# A three-helix minibinder against a cupredoxin-like protein

A tryptophan sits on one strand of the EfeO-type cupredoxin-like domain-containing protein from Nonomuraea, offering a broad ring for other side chains to lean against. It was part of the site covered by the 63-residue minibinder varied here. All the structures below were modeled, and every binding outcome is a prediction drawn from them rather than a measurement.

Target sequence: MFTSVRSAPMTRLAAVLASAALTLTVGAPAAMATPQVPAGTSGTVAVPVREGSFFIALPRHGFRAGTVNFRIKNVGWHRHALSVAGPGVRSTSAVMPPGGRTSLTVALKKGRYLLWCPVDHHRQRGMWTWIWVR

Starting binder: DQSEFLELLEEMYEELVAKMTPEQKELMEALQEKYGMAGAKKVSDLTDEQFSILMRMMKGFQQ

A model of the two together, with the target as the first chain:
Amino acid sequence: MFTSVRSAPMTRLAAVLASAALTLTVGAPAAMATPQVPAGTSGTVAVPVREGSFFIALPRHGFRAGTVNFRIKNVGWHRHALSVAGPGVRSTSAVMPPGGRTSLTVALKKGRYLLWCPVDHHRQRGMWTWIWVR
Amino acid sequence: DQSEFLELLEEMYEELVAKMTPEQKELMEALQEKYGMAGAKKVSDLTDEQFSILMRMMKGFQQ
Repeated sequence: MFTSVRSAPMTRLAAVLASAALTLTVGAPAAMATPQVPAGTSGTVAVPVREGSFFIALPRHGFRAGTVNFRIKNVGWHRHALSVAGPGVRSTSAVMPPGGRTSLTVALKKGRYLLWCPVDHHRQRGMWTWIWVR
Repeated sequence: DQSEFLELLEEMYEELVAKMTPEQKELMEALQEKYGMAGAKKVSDLTDEQFSILMRMMKGFQQ
């Protein structure tokens, strides 16, 4: 896919530069304000996750390698779940009804991970996010 | 070890580009050039900062 970036219809767009892409970057540094649990020791790190329709909200995007317990709350009106894919991980939580909660425990390795909701094509509606692990 | 992540990201990228107007495609390419991604052949070539920027760009174009 990335190798096709230069040859595919991956294109340049001048007219809409200011309005769409930059408004979403406003929250990028918010992860630095998120409380850090004891980093990378012997314990599992708990990470709160809120899922609405159609978003996944994380307290931060950077993590240390180790075991993470994603504590997931469905704050929307649709059924939601969390899938995680990346180095050594391909896991999916139980599906939550509106107002439900679940958790997903994964062993994160150094690298990059994609998180998404696998329910009813919600990923295609924008229900995905990412993390990186050092 | 990242093949599954890369395959999904590539699929997502292609899905996004397929919905873009020509103007949006030009903006995406210009932003990639601005942030030094124009020479990258794959996600693993990106720094963590560039990767974060790419992800935020993709989110922006999905709205």

That tryptophan is W128, and it shares the target's strands with R112, L114, W116, W130 and W132. Target R123 and Q124 lie on a nearby helix. The binder's first and third helices covered this region, while its second helix and the following loop met the target's N-terminal stretch. Each mutant was made from the best design so far, called the template, and compared with it.

## Around target R123

M12I, in the binder's first helix, outperformed the starting design in silico. Isoleucine touched the same target residues as methionine: L114, R123 and W128. The binder shifted, bringing its E4 against target A85 and its K19 into a hydrogen bond with the backbone of target Q124. A stiffer, branched side chain may have fitted this hydrophobic spot more snugly. The mutant became the template.

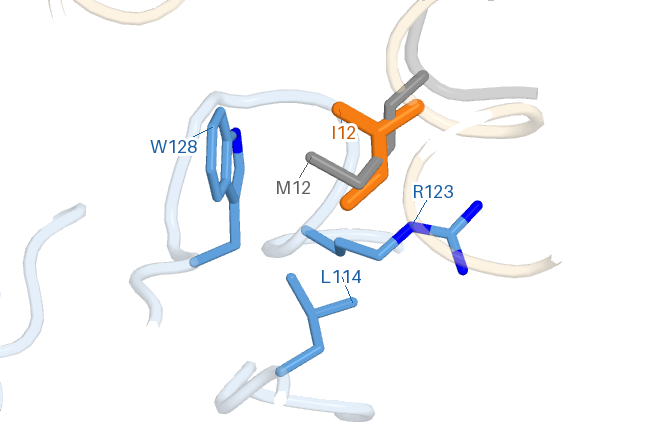
M12I beside target L114, R123 and W128, with the old side chain in gray, the new one in orange and target residues in blue. These views use one predicted model apiece and draw its polar contacts as dashes; only those that persist from model to model count as bonds in the text.

Next door, E11Q left predicted affinity about the same. The glutamate had formed a salt bridge with target R123, which the neutral glutamine only grazed. That charge pair appeared dispensable, and the template stayed as it was.

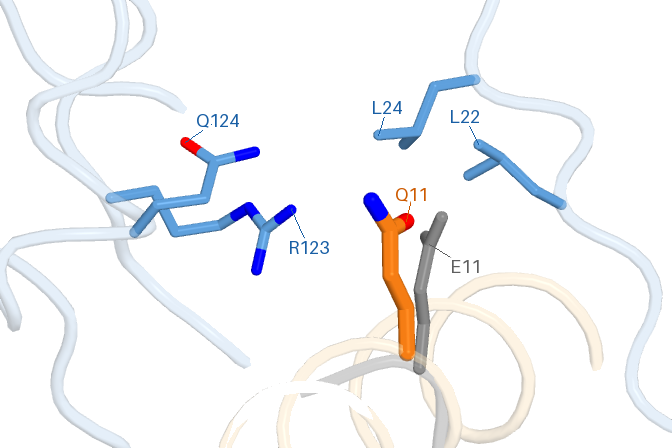
E11Q near target R123 and Q124, with the old binder laid onto the new pose.

## The strand face and the target's N-terminus

With F51S+R56V, both in the third helix, predicted affinity was far higher. Binder F51 had rested against target R112, W130 and W132, whereas the small serine hydrogen-bonded to R112. Binder R56 had hardly reached the target, and valine there settled against target W130. Binder D48 also added a backbone hydrogen bond to target R112. Removing the ring may have made room for polar partners around that arginine, though neither change was tested alone. Both were carried forward.

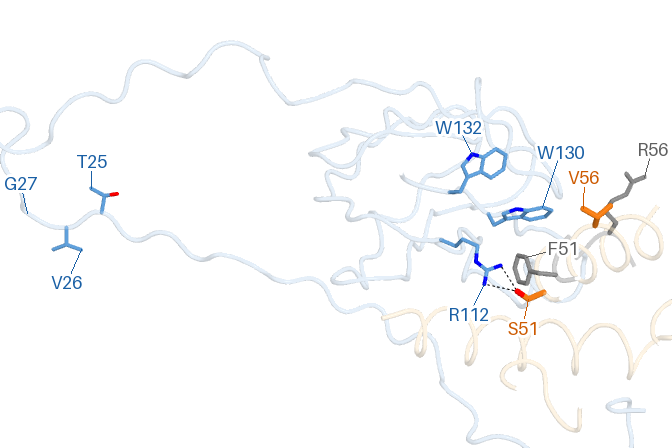
F51S+R56V with target R112, W130 and W132.

E29Y+V43Q underperformed the template in silico and was dropped. In the second helix, E29 had touched target M1, while tyrosine merely brushed target R12. In the binder's loop, V43 had lain against target F2, a contact glutamine nearly lost. A polar amide is plausibly a poorer neighbor for a phenyl ring, but the tyrosine could share the blame.

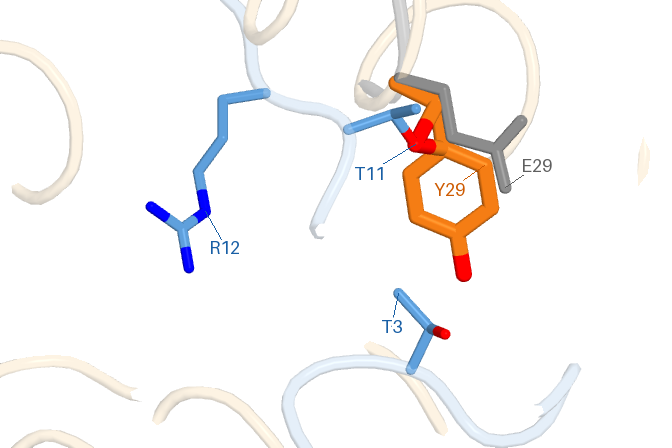
E29Y near target T3, T11 and R12, with the old binder superimposed on the new pose.

F5I+E11L+M55V lowered predicted affinity sharply. Binder F5 had spanned target R112, Y113 and L114, and isoleucine reached only R112. Leucine at position 11 exchanged the salt bridge for contact with target L13 and L17, while valine at 55 still met target W128 and W130. Reduced coverage of the strand is a reasonable suspect, although the three effects cannot be separated.

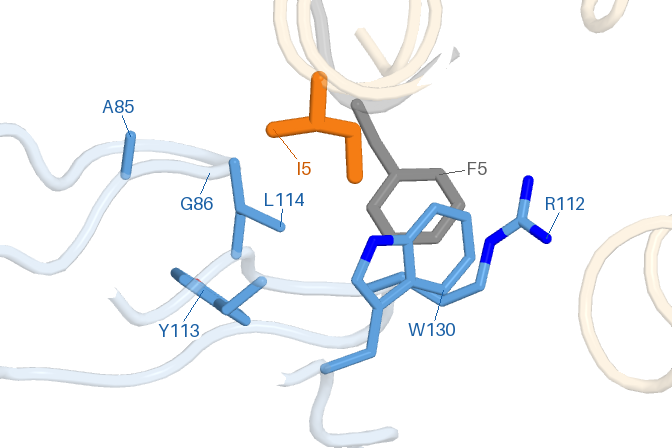
F5I with target R112, Y113 and L114.

Predicted affinity for D48W+M55W+K59F, all in the third helix, was also far lower. The mutant had no reliable modeled placement, so its contacts are unknown. In the template, D48 paired with target R112, M55 lay against target W128 and W130, and K59 hydrogen-bonded to the target backbone at G126 and W128. Bulky aromatics probably sacrificed those polar links and crowded a surface already rich in rings.

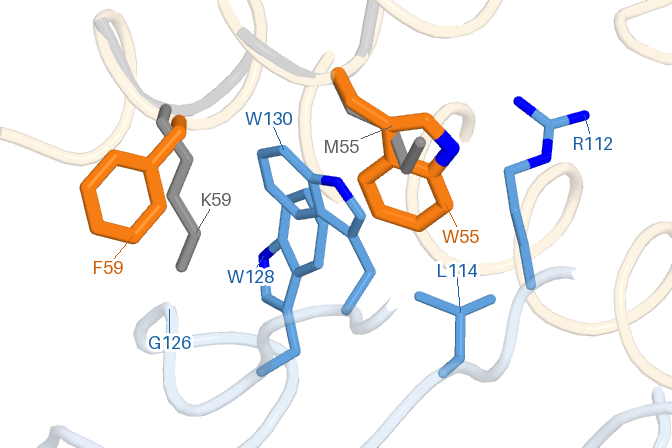
K59F and M55W near target G126, W128 and W130, with the mutant laid onto the template's pose.

## The edges at target Q124 and F2

E15D+L46A underperformed in silico. In the first helix, the shorter aspartate preserved glutamate's salt bridge to target R123 and its hydrogen bond to target Q124. In the loop, alanine gave up the contact that leucine had made with target F2. That missing hydrophobic contact is the more visible explanation, though shortening the acid may have carried its own cost.

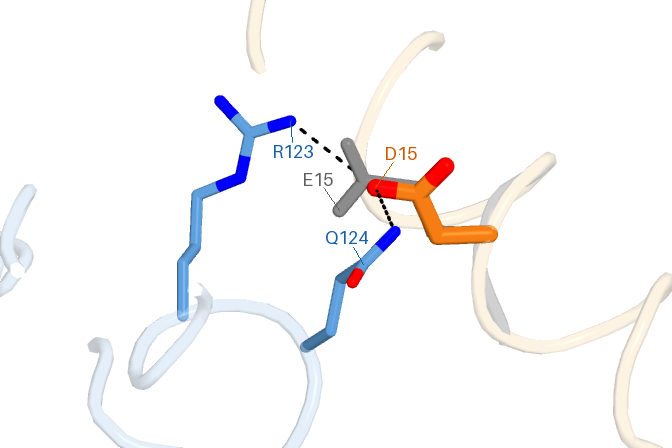
E15D with target R123 and Q124, the old binder overlaid on the new pose.

V43I made no appreciable difference to predicted affinity. Both side chains leaned on target F2 from the binder's loop, so the extra carbon seemed to be accommodated without adding anything useful. The template kept valine.

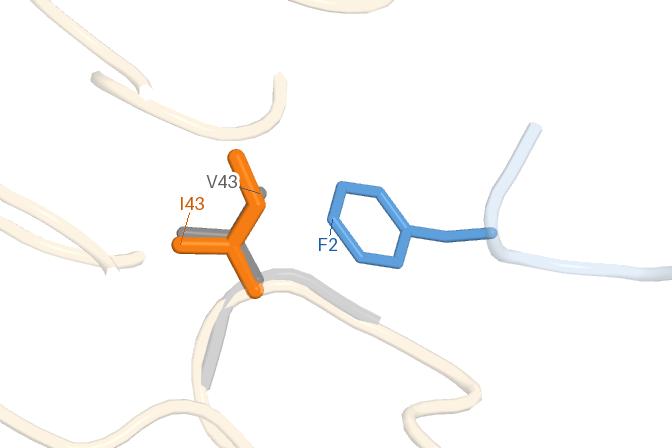
V43I beside target F2, with the old binder placed on the new pose.

For E15M+K59Q, predicted affinity was lower. Methionine stayed against target Q124 but lost the hydrogen bond to it and the salt bridge to target R123. Glutamine held on to target W128, yet lacked lysine's bond to the backbone of target G126 and its contact with W130. Each change removed a charge and some polar bonding, so either could have mattered.

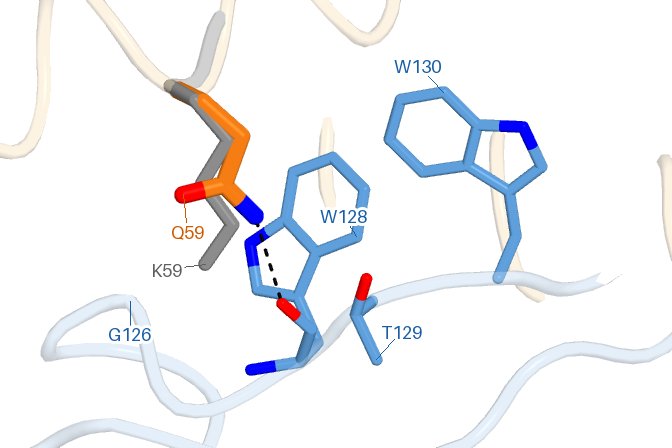
K59Q with target G126, W128 and W130, the old binder laid onto the new pose.

## The target's tryptophans and flanking arginines

L8V+S52E+M58I outperformed the template in silico. Valine maintained the first helix's contact with target L114 and W116, and isoleucine maintained the third helix's contact with target W128. The clearest chemical difference was at binder position 52, where serine's hydrogen bond to target R112 gave way to a salt bridge, plus a hydrogen bond to target W132. The binder also shifted, bringing its E29 to target R6 and S7. The new charge pair is an attractive explanation, but the branched side chains may have helped too. All three changes entered the template.

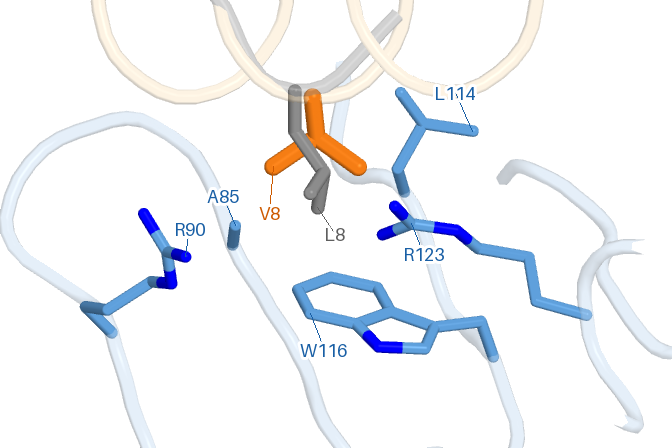
L8V near target L114 and W116, with the old binder superimposed on the new pose.

Q62M, near the end of the third helix, performed on a par with this template in silico. A hydrogen bond to target W128 was replaced by nonpolar contact with target G126 and W128. The trade was apparently even, and glutamine stayed.

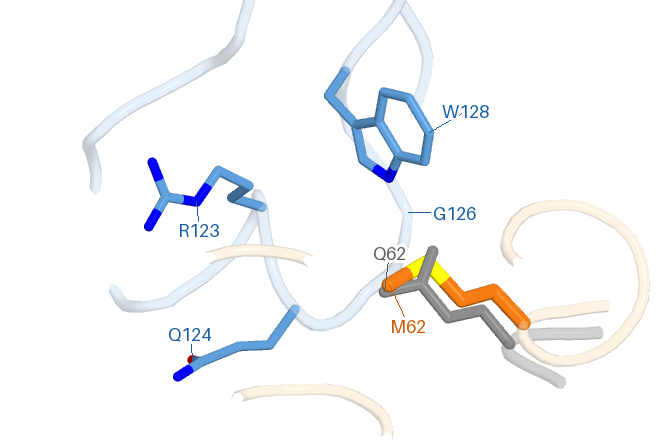
Q62M with target G126 and W128.

E15L+K42V brought a large drop in predicted affinity. Leucine still touched target Q124 but could not pair with the charge of target R123. In the binder's loop, K42 had only skimmed target F2, and valine found no lasting partner. Binder E29 and K59 lost contacts as well. Since K42 had contributed so little contact, the missing salt bridge is the likelier cause, consistent with the mutant containing E15M.

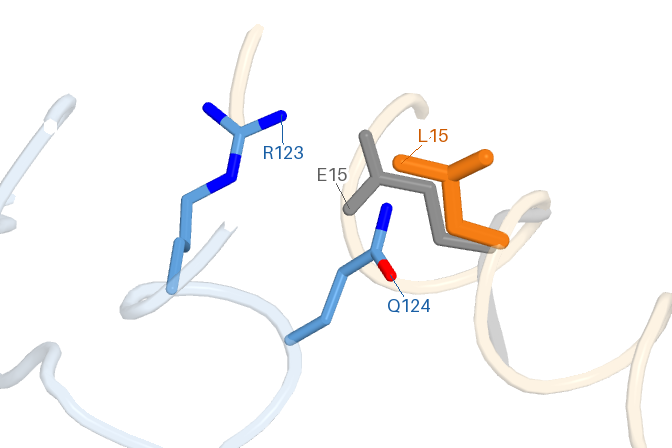
E15L beside target R123 and Q124, the old binder overlaid on the new pose.

F5P+E11F+E52Q underperformed by a wide margin in silico. No trustworthy complex emerged, leaving only the old contacts to reason from. The changes removed the ring lying across target R112, Y113 and L114, along with acids paired with target R123 and R112. Proline also lacks a backbone amide hydrogen and may have disturbed the first helix.

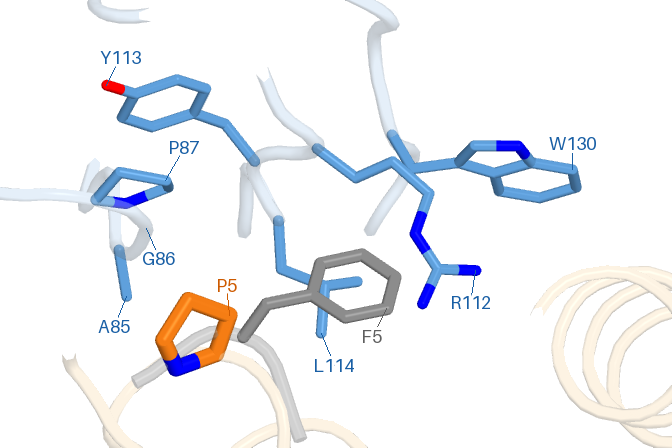
F5P near target R112, Y113 and L114, with the mutant placed on the template's pose.

## Along the binder's first and second helices

Predicted affinity held steady with E29D+E33Y+K41G, which was not adopted. Aspartate lost the contacts that binder E29 had made with target V5, R6 and S7. Binder position 33 had no stable partner before or after, and glycine at 41 removed only a glancing touch on target F2. The contacts of E29 therefore seemed to count for little.

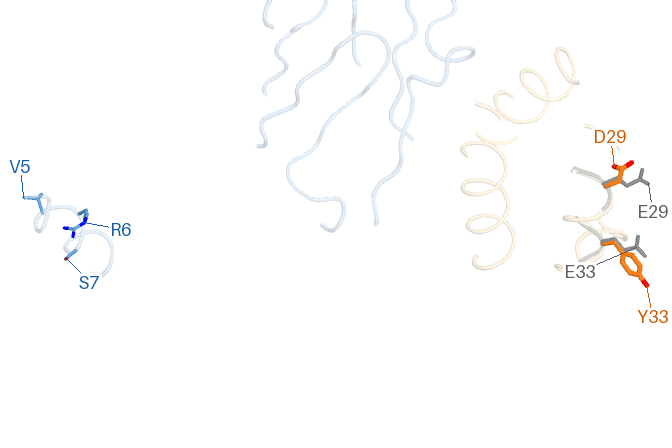
E29D+E33Y with target V5, R6 and S7.

D1M+F5Y gave lower predicted affinity. The binder's first residue scarcely reached target P87 in either form. Tyrosine covered the same target residues as phenylalanine, but binder E4 lost its salt bridge to target R90 and binder Q2 lost a hydrogen bond to target R112. The added hydroxyl may have nudged this end of the helix aside, although an effect of D1M cannot be excluded.

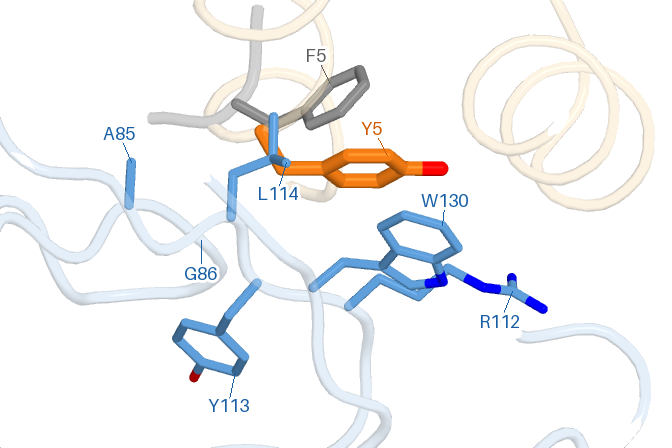
F5Y among target A85, G86, R112, Y113 and L114.

A30M, in the second helix, roughly matched the template in silico. Neither side chain made a persistent contact with the target, so the longer one presumably had nothing to grip. Binder E29 lost contacts with target R6 and S7, again at no evident cost. Alanine was retained.

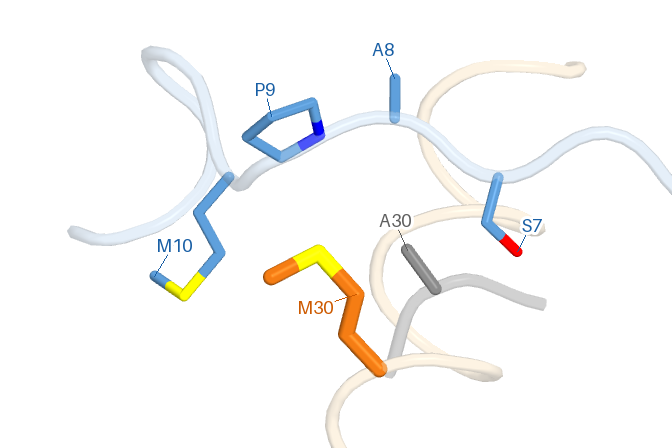
A30M with target S7, A8, P9 and M10.

One helical turn away, E26Q left predicted affinity essentially unchanged and was not kept. Glutamate had rested on target A8, while glutamine had no steady partner. This too suggested that the contacts along this side of the second helix were peripheral.

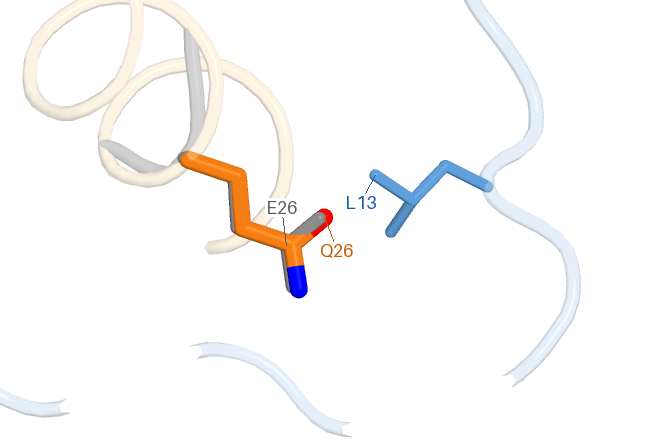
E26Q with target L13, the old binder laid onto the new pose.

With F5M+I58W, predicted affinity fell steeply. Methionine touched target A85 and G86 in addition to phenylalanine's former partners, and tryptophan still met target W128, but the binder adopted a different pose. These contacts alone do not explain the loss. A flexible chain in place of a flat ring, or extra bulk at position 58, may have upset the seating of the helices.

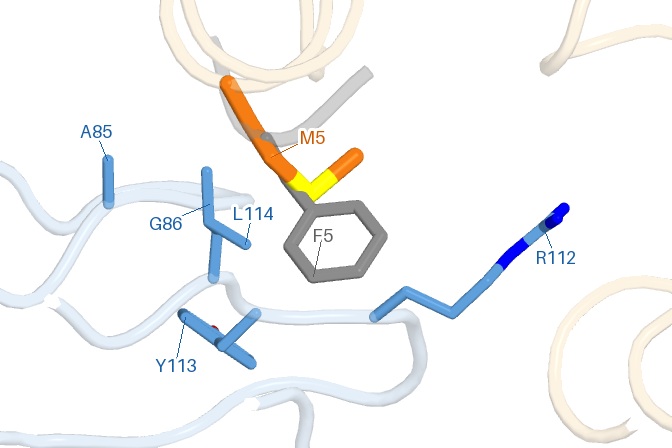
F5M near target A85, G86, R112, Y113 and L114, with the old binder superimposed on the new pose.

E11D was neutral in silico, and the template kept glutamate. The shorter acid fell almost out of reach of target R123, losing the salt bridge. As with E11Q, the binder seemed able to do without that pairing, perhaps because its E15 could engage the same arginine.

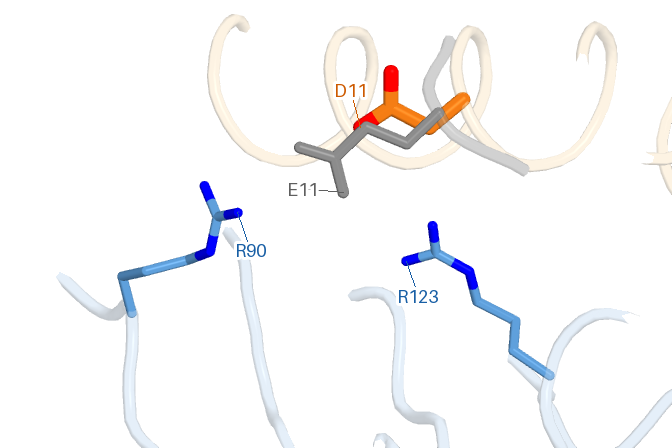
E11D with target R90 and R123.

## What this target wants from a binder

The best design of the series carried L8V+M12I+F51S+S52E+R56V+M58I. Its predicted affinity was far higher than that of the starting binder, and its interface was modeled with confidence.

Final binder: DQSEFLEVLEEIYEELVAKMTPEQKELMEALQEKYGMAGAKKVSDLTDEQSEILMVMIKGFQQ

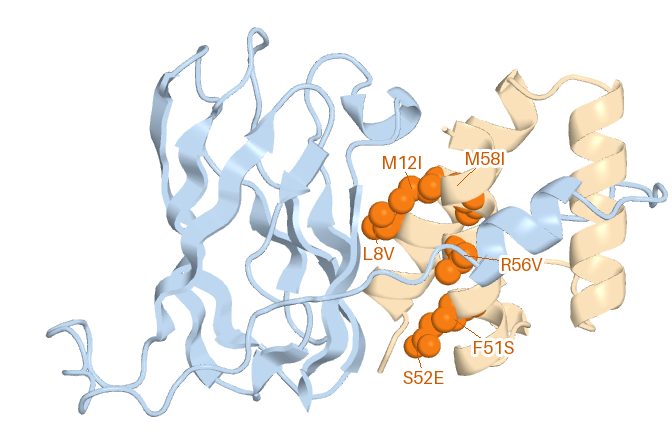
The whole final complex, with the target in pale blue, the binder in pale orange and side chains that differ from the start as orange spheres.

The predictions favored moderately sized hydrophobic side chains over target L114, W116, W128 and W130, supplied by binder V8, I12, M55 and I58. Of these, only the benefit of I12 was isolated. They also favored phenylalanine at binder position 5, across target R112, Y113 and L114. Every mutant that replaced it underperformed, though each carried other changes.

Around that core, the favored partners were polar. Target R112 was met by acids at binder positions 48 and 52 and a small hydrogen-bonding serine at 51. Binder E15 paired with target R123, binder E4 paired with target R90, and binder K59 reached the target backbone at G126 and W128. In the binder's loop, the better designs kept aliphatic residues at 43 and 46 against target F2.

Binder positions 11, 26, 30, 33, 41 and 62 each tolerated at least one substitution with little predicted effect. The predictions argued against combinations that put large aromatics at 48, 55, 58 or 59, replaced the acid at 15 with a hydrophobic side chain, or gave up the phenylalanine at 5.